Designing a minibinder for an ABM domain-containing protein

An arginine stands at one end of a helical stretch on the target, an ABM domain-containing protein from the Terrabacteria group. Its positive charge borders a patch of leucine, valine and proline side chains, which a three-helix binder of 67 residues covers. Every structure and outcome here is computed, and none is measured.

Target sequence: MYARITVLEWKMGQKHEGMEEMLQLLRDRIVPTAKLQQGFKGFLGLLDRREGKAMAITLWEMETDLQASEVSGYYRAQLAELVPLSDLYTTPPYREVYEVIVQE

Starting binder: SIWKELTEEAQEILRKDPESNRKDFEELLEEAKEVAEELAEAGDDEEFSKVAQLIEWLEYFYKEEFN

Here is the predicted structure of the unmutated complex.
Amino acid sequence: MYARITVLEWKMGQKHEGMEEMLQLLRDRIVPTAKLQQGFKGFLGLLDRREGKAMAITLWEMETDLQASEVSGYYRAQLAELVPLSDLYTTPPYREVYEVIVQE
Amino acid sequence: SIWKELTEEAQEILRKDPESNRKDFEELLEEAKEVAEELAEAGDDEEFSKVAQLIEWLEYFYKEEFN
């Protein structure tokens, strides 16, 4: 099982607005589309309200499923959903990939 | 606003296959930079800041896709 983590950080003073728009985007567009992807196993949205930092974690059955989600353009299309919010964040979103070694 | 028009165009380009959209992406980057220069000359600091941020995002995505 593999995880992709997408990280976002809000500008100071924009934490509330960035968070609400992100939650709406996750519920209405990001999560529904993720559920349709081959090998998708789950989604975790994590939020640090004090630091204005969020992580979207997608879980994939196989590494090849995660890779296919990038090659097909699915992940790029998800990132495109964030572009209208670009003035609320400190940096572009970035990704990290991990093998899941423990899940309980 | 011109920033909203640029963000909508960016979304459409980013949804496409990188190999078919590289030229459009480069043209969008050039357009956004020209718009930023015009906004700076006009003294529209808020719109300039938004377009400058969008350019930073677009350059990041361009490097991820083509470099």

Substitutions are always in the binder. Each design is built on and compared with the incumbent, the best so far.

Does Leu54Met/Phe61His gain or lose affinity relative to the starting binder? It is predicted to lose affinity. In helix 3, Leu54 grazes target Val83 and Ser86, while Phe61 rests against target Leu79 and Pro93. The variant cannot be placed reliably. A polar histidine may suit that greasy patch poorly, but either substitution could be responsible.

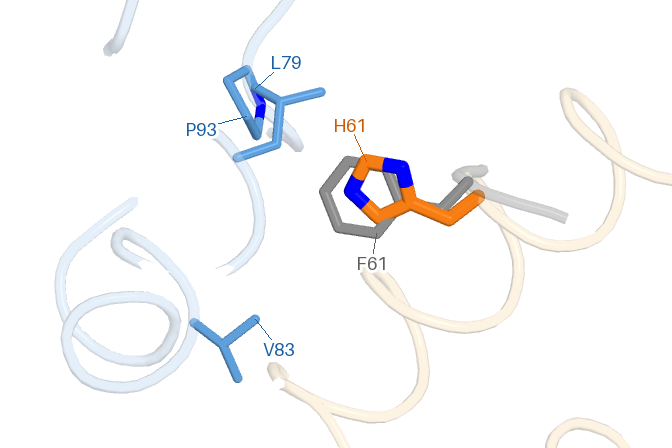
Phe61His near target Leu79, Val83 and Pro93, with the old side chain gray, the new one orange and target residues blue. Dashes in these pictures mark polar contacts in a single prediction; only those that persist from model to model count as bonds in the text.

Is Lys16Arg expected to enhance or reduce affinity? It is expected to do neither. This loop residue hydrogen-bonds to target Arg76 through its backbone, which arginine does equally well. The backbone bond from binder Leu14 to Arg76 disappears at no evident cost.

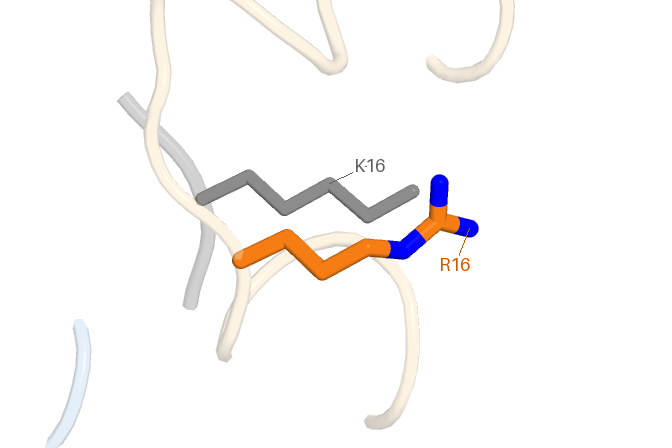
Lys16Arg, with no target residue close enough to draw.

Does Asp17Ser bind less or more avidly than the incumbent? About equally avidly, by prediction. Both loop residues only brush target Arg76, so the aspartate's negative charge seems to contribute little.

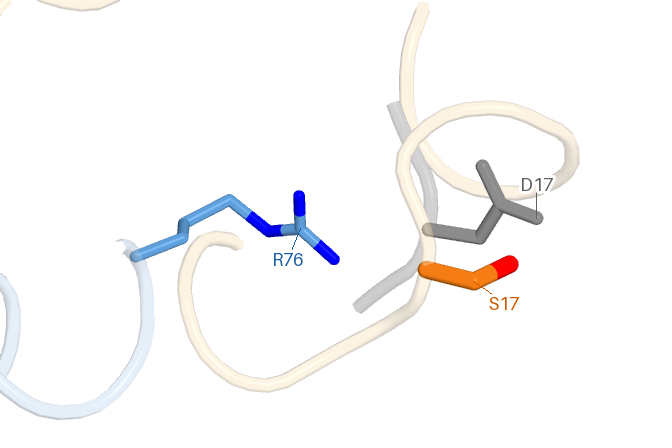
Asp17Ser beside target Arg76.

Does Gln53Asp improve binding? Yes, predicted binding improves. Gln53, in helix 3, hydrogen-bonds to the backbone of target Tyr89. Aspartate trades that for a salt bridge with target Lys11, a natural partner for a carboxylate, though this need not be the cause of the gain. The design becomes the incumbent.

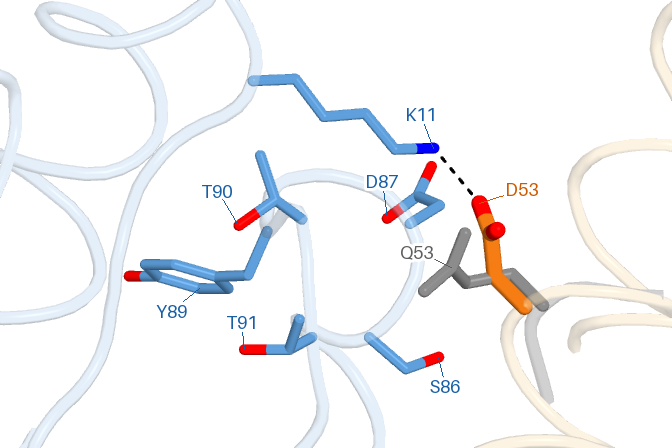
Gln53Asp among target Lys11, Asp87, Tyr89 and Thr90.

Is it true or false that Trp3Phe would outperform the incumbent? True, it is predicted to outperform it. In helix 1, tryptophan lies against target Pro84 and Asp87. Phenylalanine keeps only Asp87, while binder Thr7 picks up Pro84. The smaller ring may let the helix settle more comfortably, and it is carried forward.

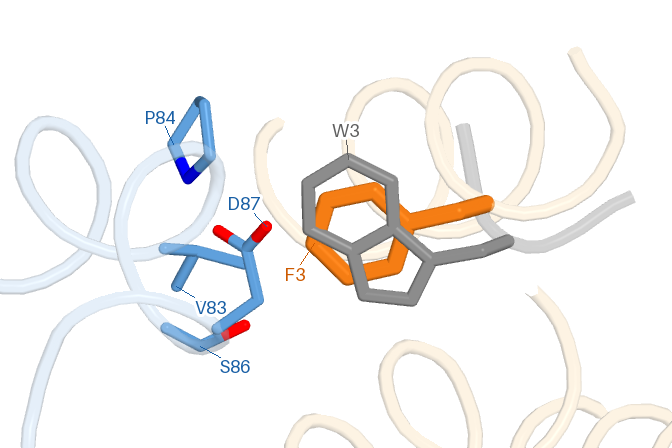
Trp3Phe near target Pro84 and Asp87.

Does Leu54Phe gain or lose affinity? It loses a great deal of predicted affinity. Leucine lightly touches target Val83 and Ser86, whereas phenylalanine presses against Val83. Closer contact is not always useful: the rigid ring probably crowds a space that leucine fits.

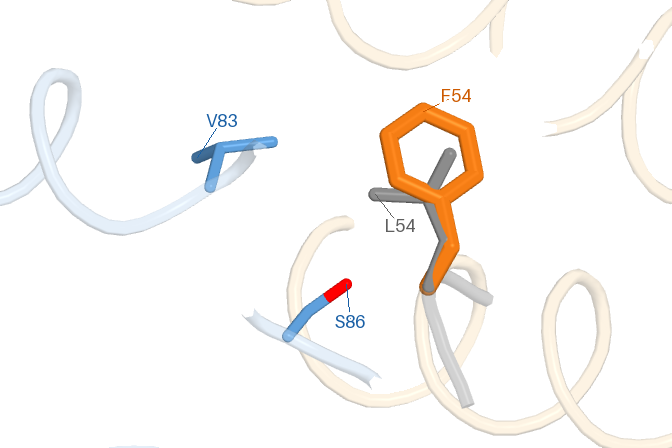
Leu54Phe beside target Val83 and Ser86.

Is Lys50Asn/Leu54Phe expected to enhance or reduce affinity? It is expected to reduce it sharply. Lys50, in helix 3, lies against target Asp87, and Leu54 skirts target Val83 and Ser86, but the variant has no dependable placement. Leu54Phe is damaging enough alone, and asparagine offers no rescue.

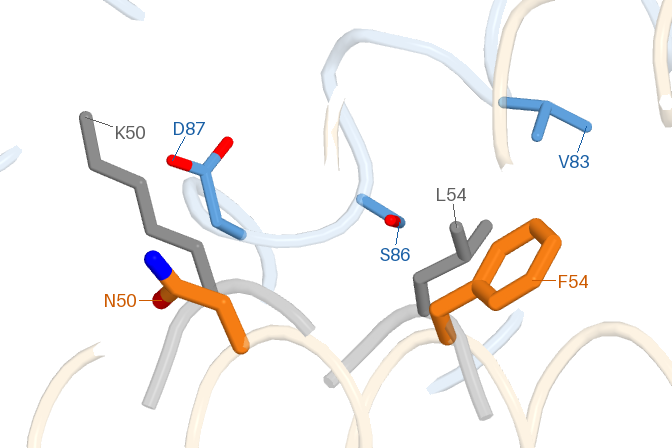
Leu54Phe/Lys50Asn near target Val83, Ser86 and Asp87.

Does Gln11Met/Lys50Glu bind less or more avidly? Far less avidly, as modelled. In helix 1, methionine keeps glutamine's contact with target Pro84 but loses its hydrogen bond to the backbone of target Ala80. Glu50 sets a negative charge beside target Asp87. Either could hurt, and a new bond from binder Tyr60 to the backbone of target Pro93 does not compensate.

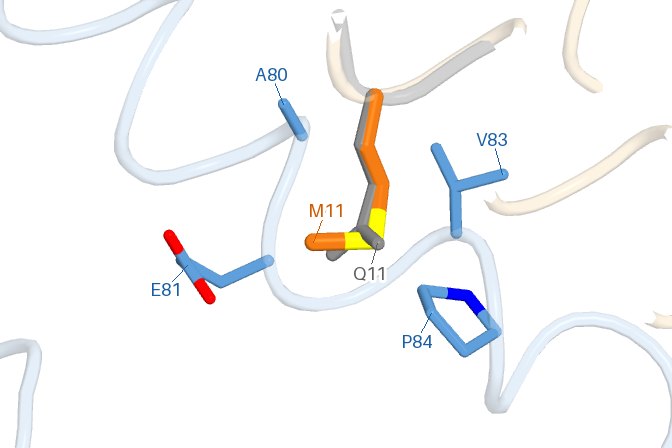
Gln11Met near target Ala80, Glu81 and Pro84.

Does Thr7Val/Glu65Phe improve binding? Yes, computed binding improves. Valine keeps threonine's contacts with target Val83 and Pro84, offering them a methyl in place of a hydroxyl. In helix 3, Phe65 gives up glutamate's salt bridge with target Arg76 but lies against both Arg76 and Leu79.

Nearby, binder Phe61 shifts from target Pro93 to Val83, binder Tyr60 bonds to the target's Pro93 backbone, and binder Glu64 forms a salt bridge with target Arg95. Better nonpolar cover is a plausible explanation, though the credit cannot be divided. Both substitutions join the incumbent.

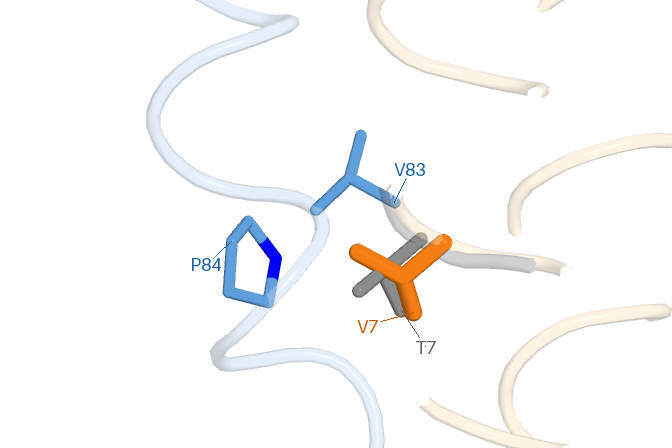
Thr7Val beside target Val83 and Pro84.

Is it true or false that Glu56Lys would outperform the incumbent? False, the two are predicted to tie. Both side chains lean from helix 3 onto target Pro92, suggesting that charge matters little here.

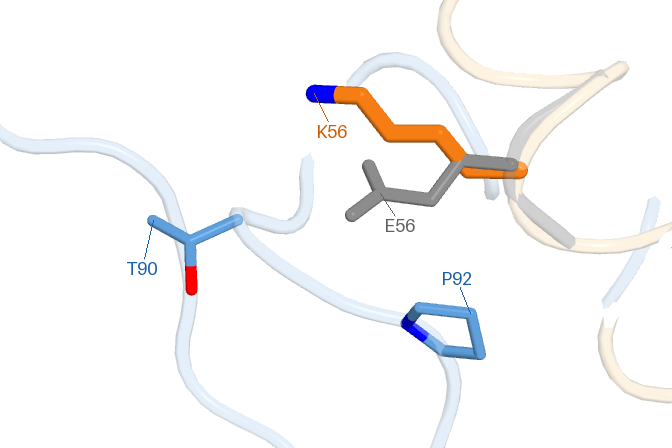
Glu56Lys near target Thr90 and Pro92.

Does Ile13Gly gain or lose affinity? Predicted affinity falls steeply. Ile13 has no lasting contact with the target, yet the variant cannot be positioned with confidence. Glycine removes bulk and favors helices poorly, so it may loosen the end of helix 1, where binder Leu14 meets target Arg76 and Ala80.

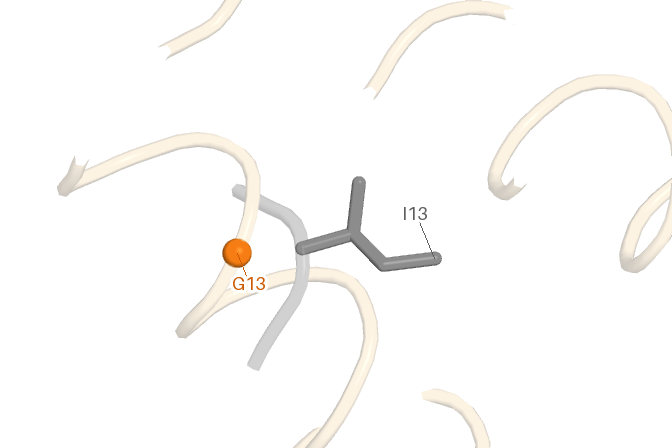
Ile13Gly laid onto the earlier design's pose, with no target residue close enough to draw.

Is Tyr60Phe/Phe66Tyr expected to enhance or reduce affinity? It is expected to reduce it. Tyr60, in helix 3, touches target Pro92 and bonds to the Pro93 backbone. Phenylalanine loses the bond and lies against target Leu79, Pro92 and Pro93. Neither residue at binder position 66 steadily meets the target, and this pair alone cannot assign the loss.

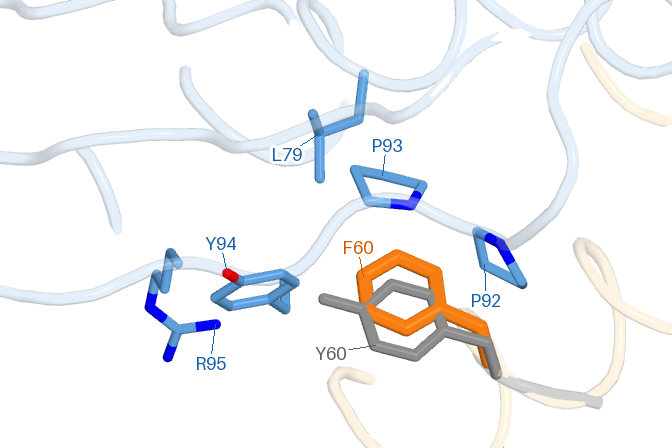
Tyr60Phe near target Leu79, Pro92 and Pro93.

Does Asp24Ala bind less or more avidly? Equally avidly, the prediction suggests. This helix 2 position makes no sustained target contact before or after, and alanine suits a helix.

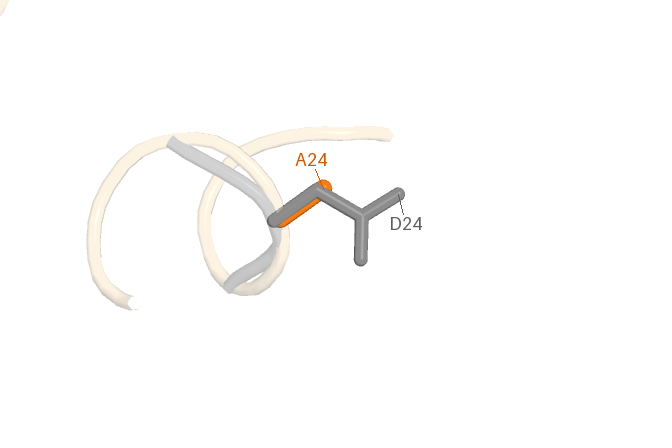
Asp24Ala, with no target residue close enough to draw.

Does Val35Ser/Tyr60Phe improve binding? No, predicted binding is on a par. Position 35, in helix 2, stays clear of the target, and Phe60 again swaps the hydrogen bond for nonpolar contact. Binder Phe61 gains target Arg76 and Ala80, while binder Arg15 loses its salt bridge with target Glu81. The tyrosine hydroxyl thus seems dispensable, which points tentatively to Phe66Tyr in the earlier loss.

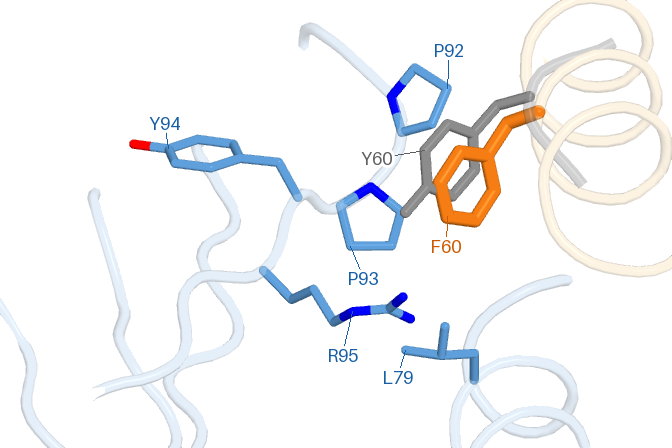
Tyr60Phe near target Leu79, Pro92 and Pro93.

Is it true or false that Ile13Gly/Tyr60Phe would outperform the incumbent? False, it is predicted to underperform badly. The binding arrangement is too uncertain to show what replaces Tyr60's contacts with target Pro92 and Pro93. Glycine is the likely cause, since it does comparable harm alone.

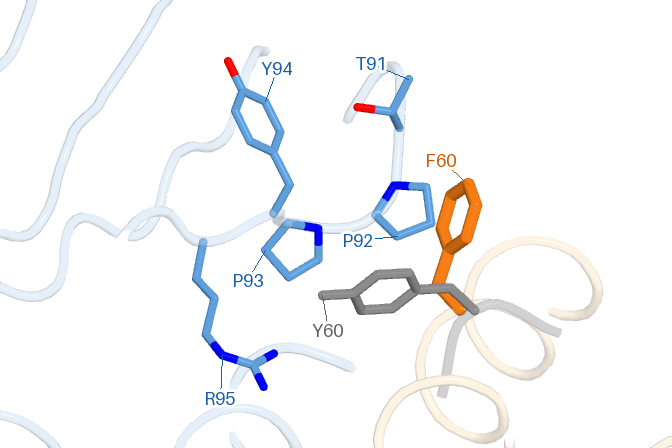
Tyr60Phe laid onto the earlier design's pose, near target Pro92, Pro93 and Tyr94.

Does Glu56Val gain or lose affinity? Neither; modelled affinity is conserved. Valine touches target Pro92 just as glutamate and lysine do, so the proline apparently needs only some carbon surface beside it.

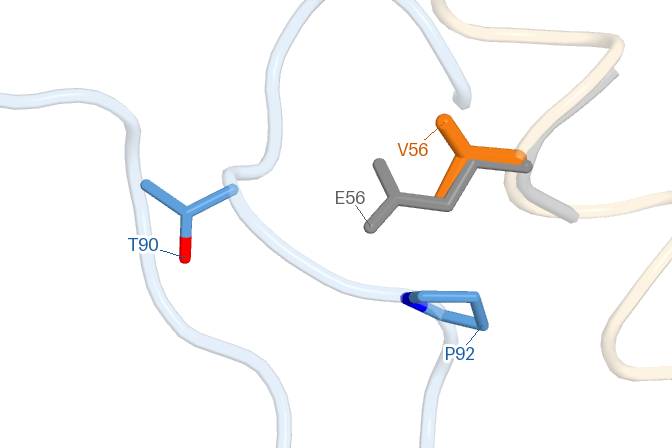
Glu56Val near target Thr90 and Pro92.

Is Asp53Lys expected to enhance or reduce affinity? It is expected to do neither. Lysine forfeits the salt bridge with target Lys11, keeps contact with target Asp87 and bonds to the backbone of target Thr90. Binder Glu56 also leaves target Pro92. Opposite charges serve about equally, so the salt bridge is not essential, and the contacts do not fully explain the earlier gain over glutamine.

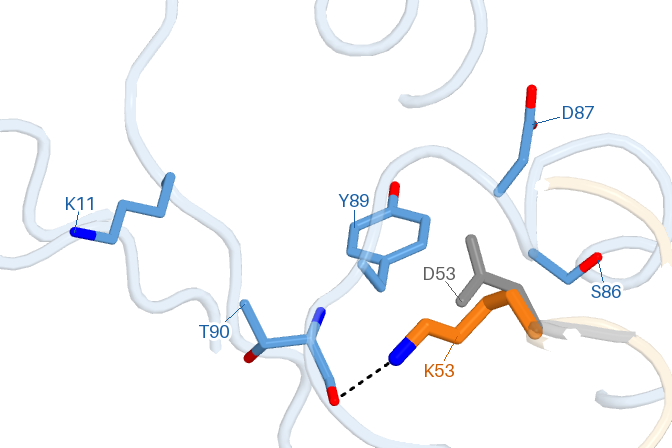
Asp53Lys among target Lys11, Asp87 and Thr90.

The best design overall carries Trp3Phe/Thr7Val/Gln53Asp/Glu65Phe. It is predicted to bind far better than the starting binder, with a confidently modelled interface.

Final binder: SIFKELVEEAQEILRKDPESNRKDFEELLEEAKEVAEELAEAGDDEEFSKVADLIEWLEYFYKEFFN

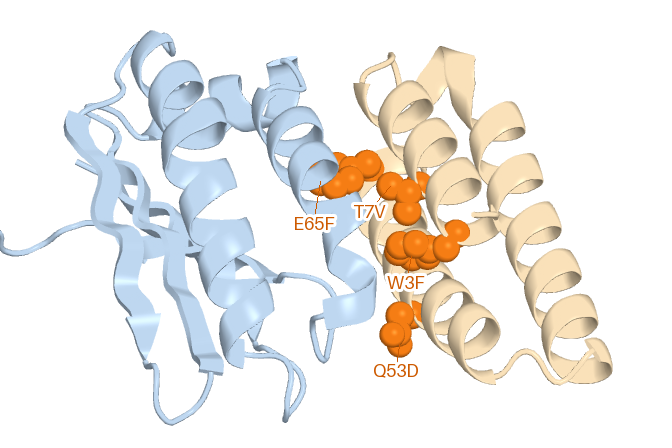
The final complex, with the target pale blue, the binder pale orange and side chains that differ from the start as orange spheres.

For this target, the predictions favor nonpolar cover over its Leu79, Val83, Pro84, Pro92 and Pro93. Binder Trp57, never varied, sits centrally against target Leu8, Leu82, Val83, Ser86, Tyr89 and the Pro92–Pro93 pair. Around it, the favored binder has aromatic rings at 60, 61 and 65, with Phe65 accompanied by a small nonpolar Val7, and phenylalanine rather than tryptophan at 3.

At the rim, the predictions support keeping binder Gln11 for the target's Ala80 backbone, Lys50 beside target Asp87, and the backbone at 14 to 16 near target Arg76. Binder position 53 accepts aspartate or lysine, and 16, 17, 24 and 56 tolerate the substitutions tried. The clearest things to avoid are phenylalanine at 54 and glycine at 13. Met11, Glu50, Met54, His61 and Tyr66 in the binder also warrant caution, although each appears only in a losing pair.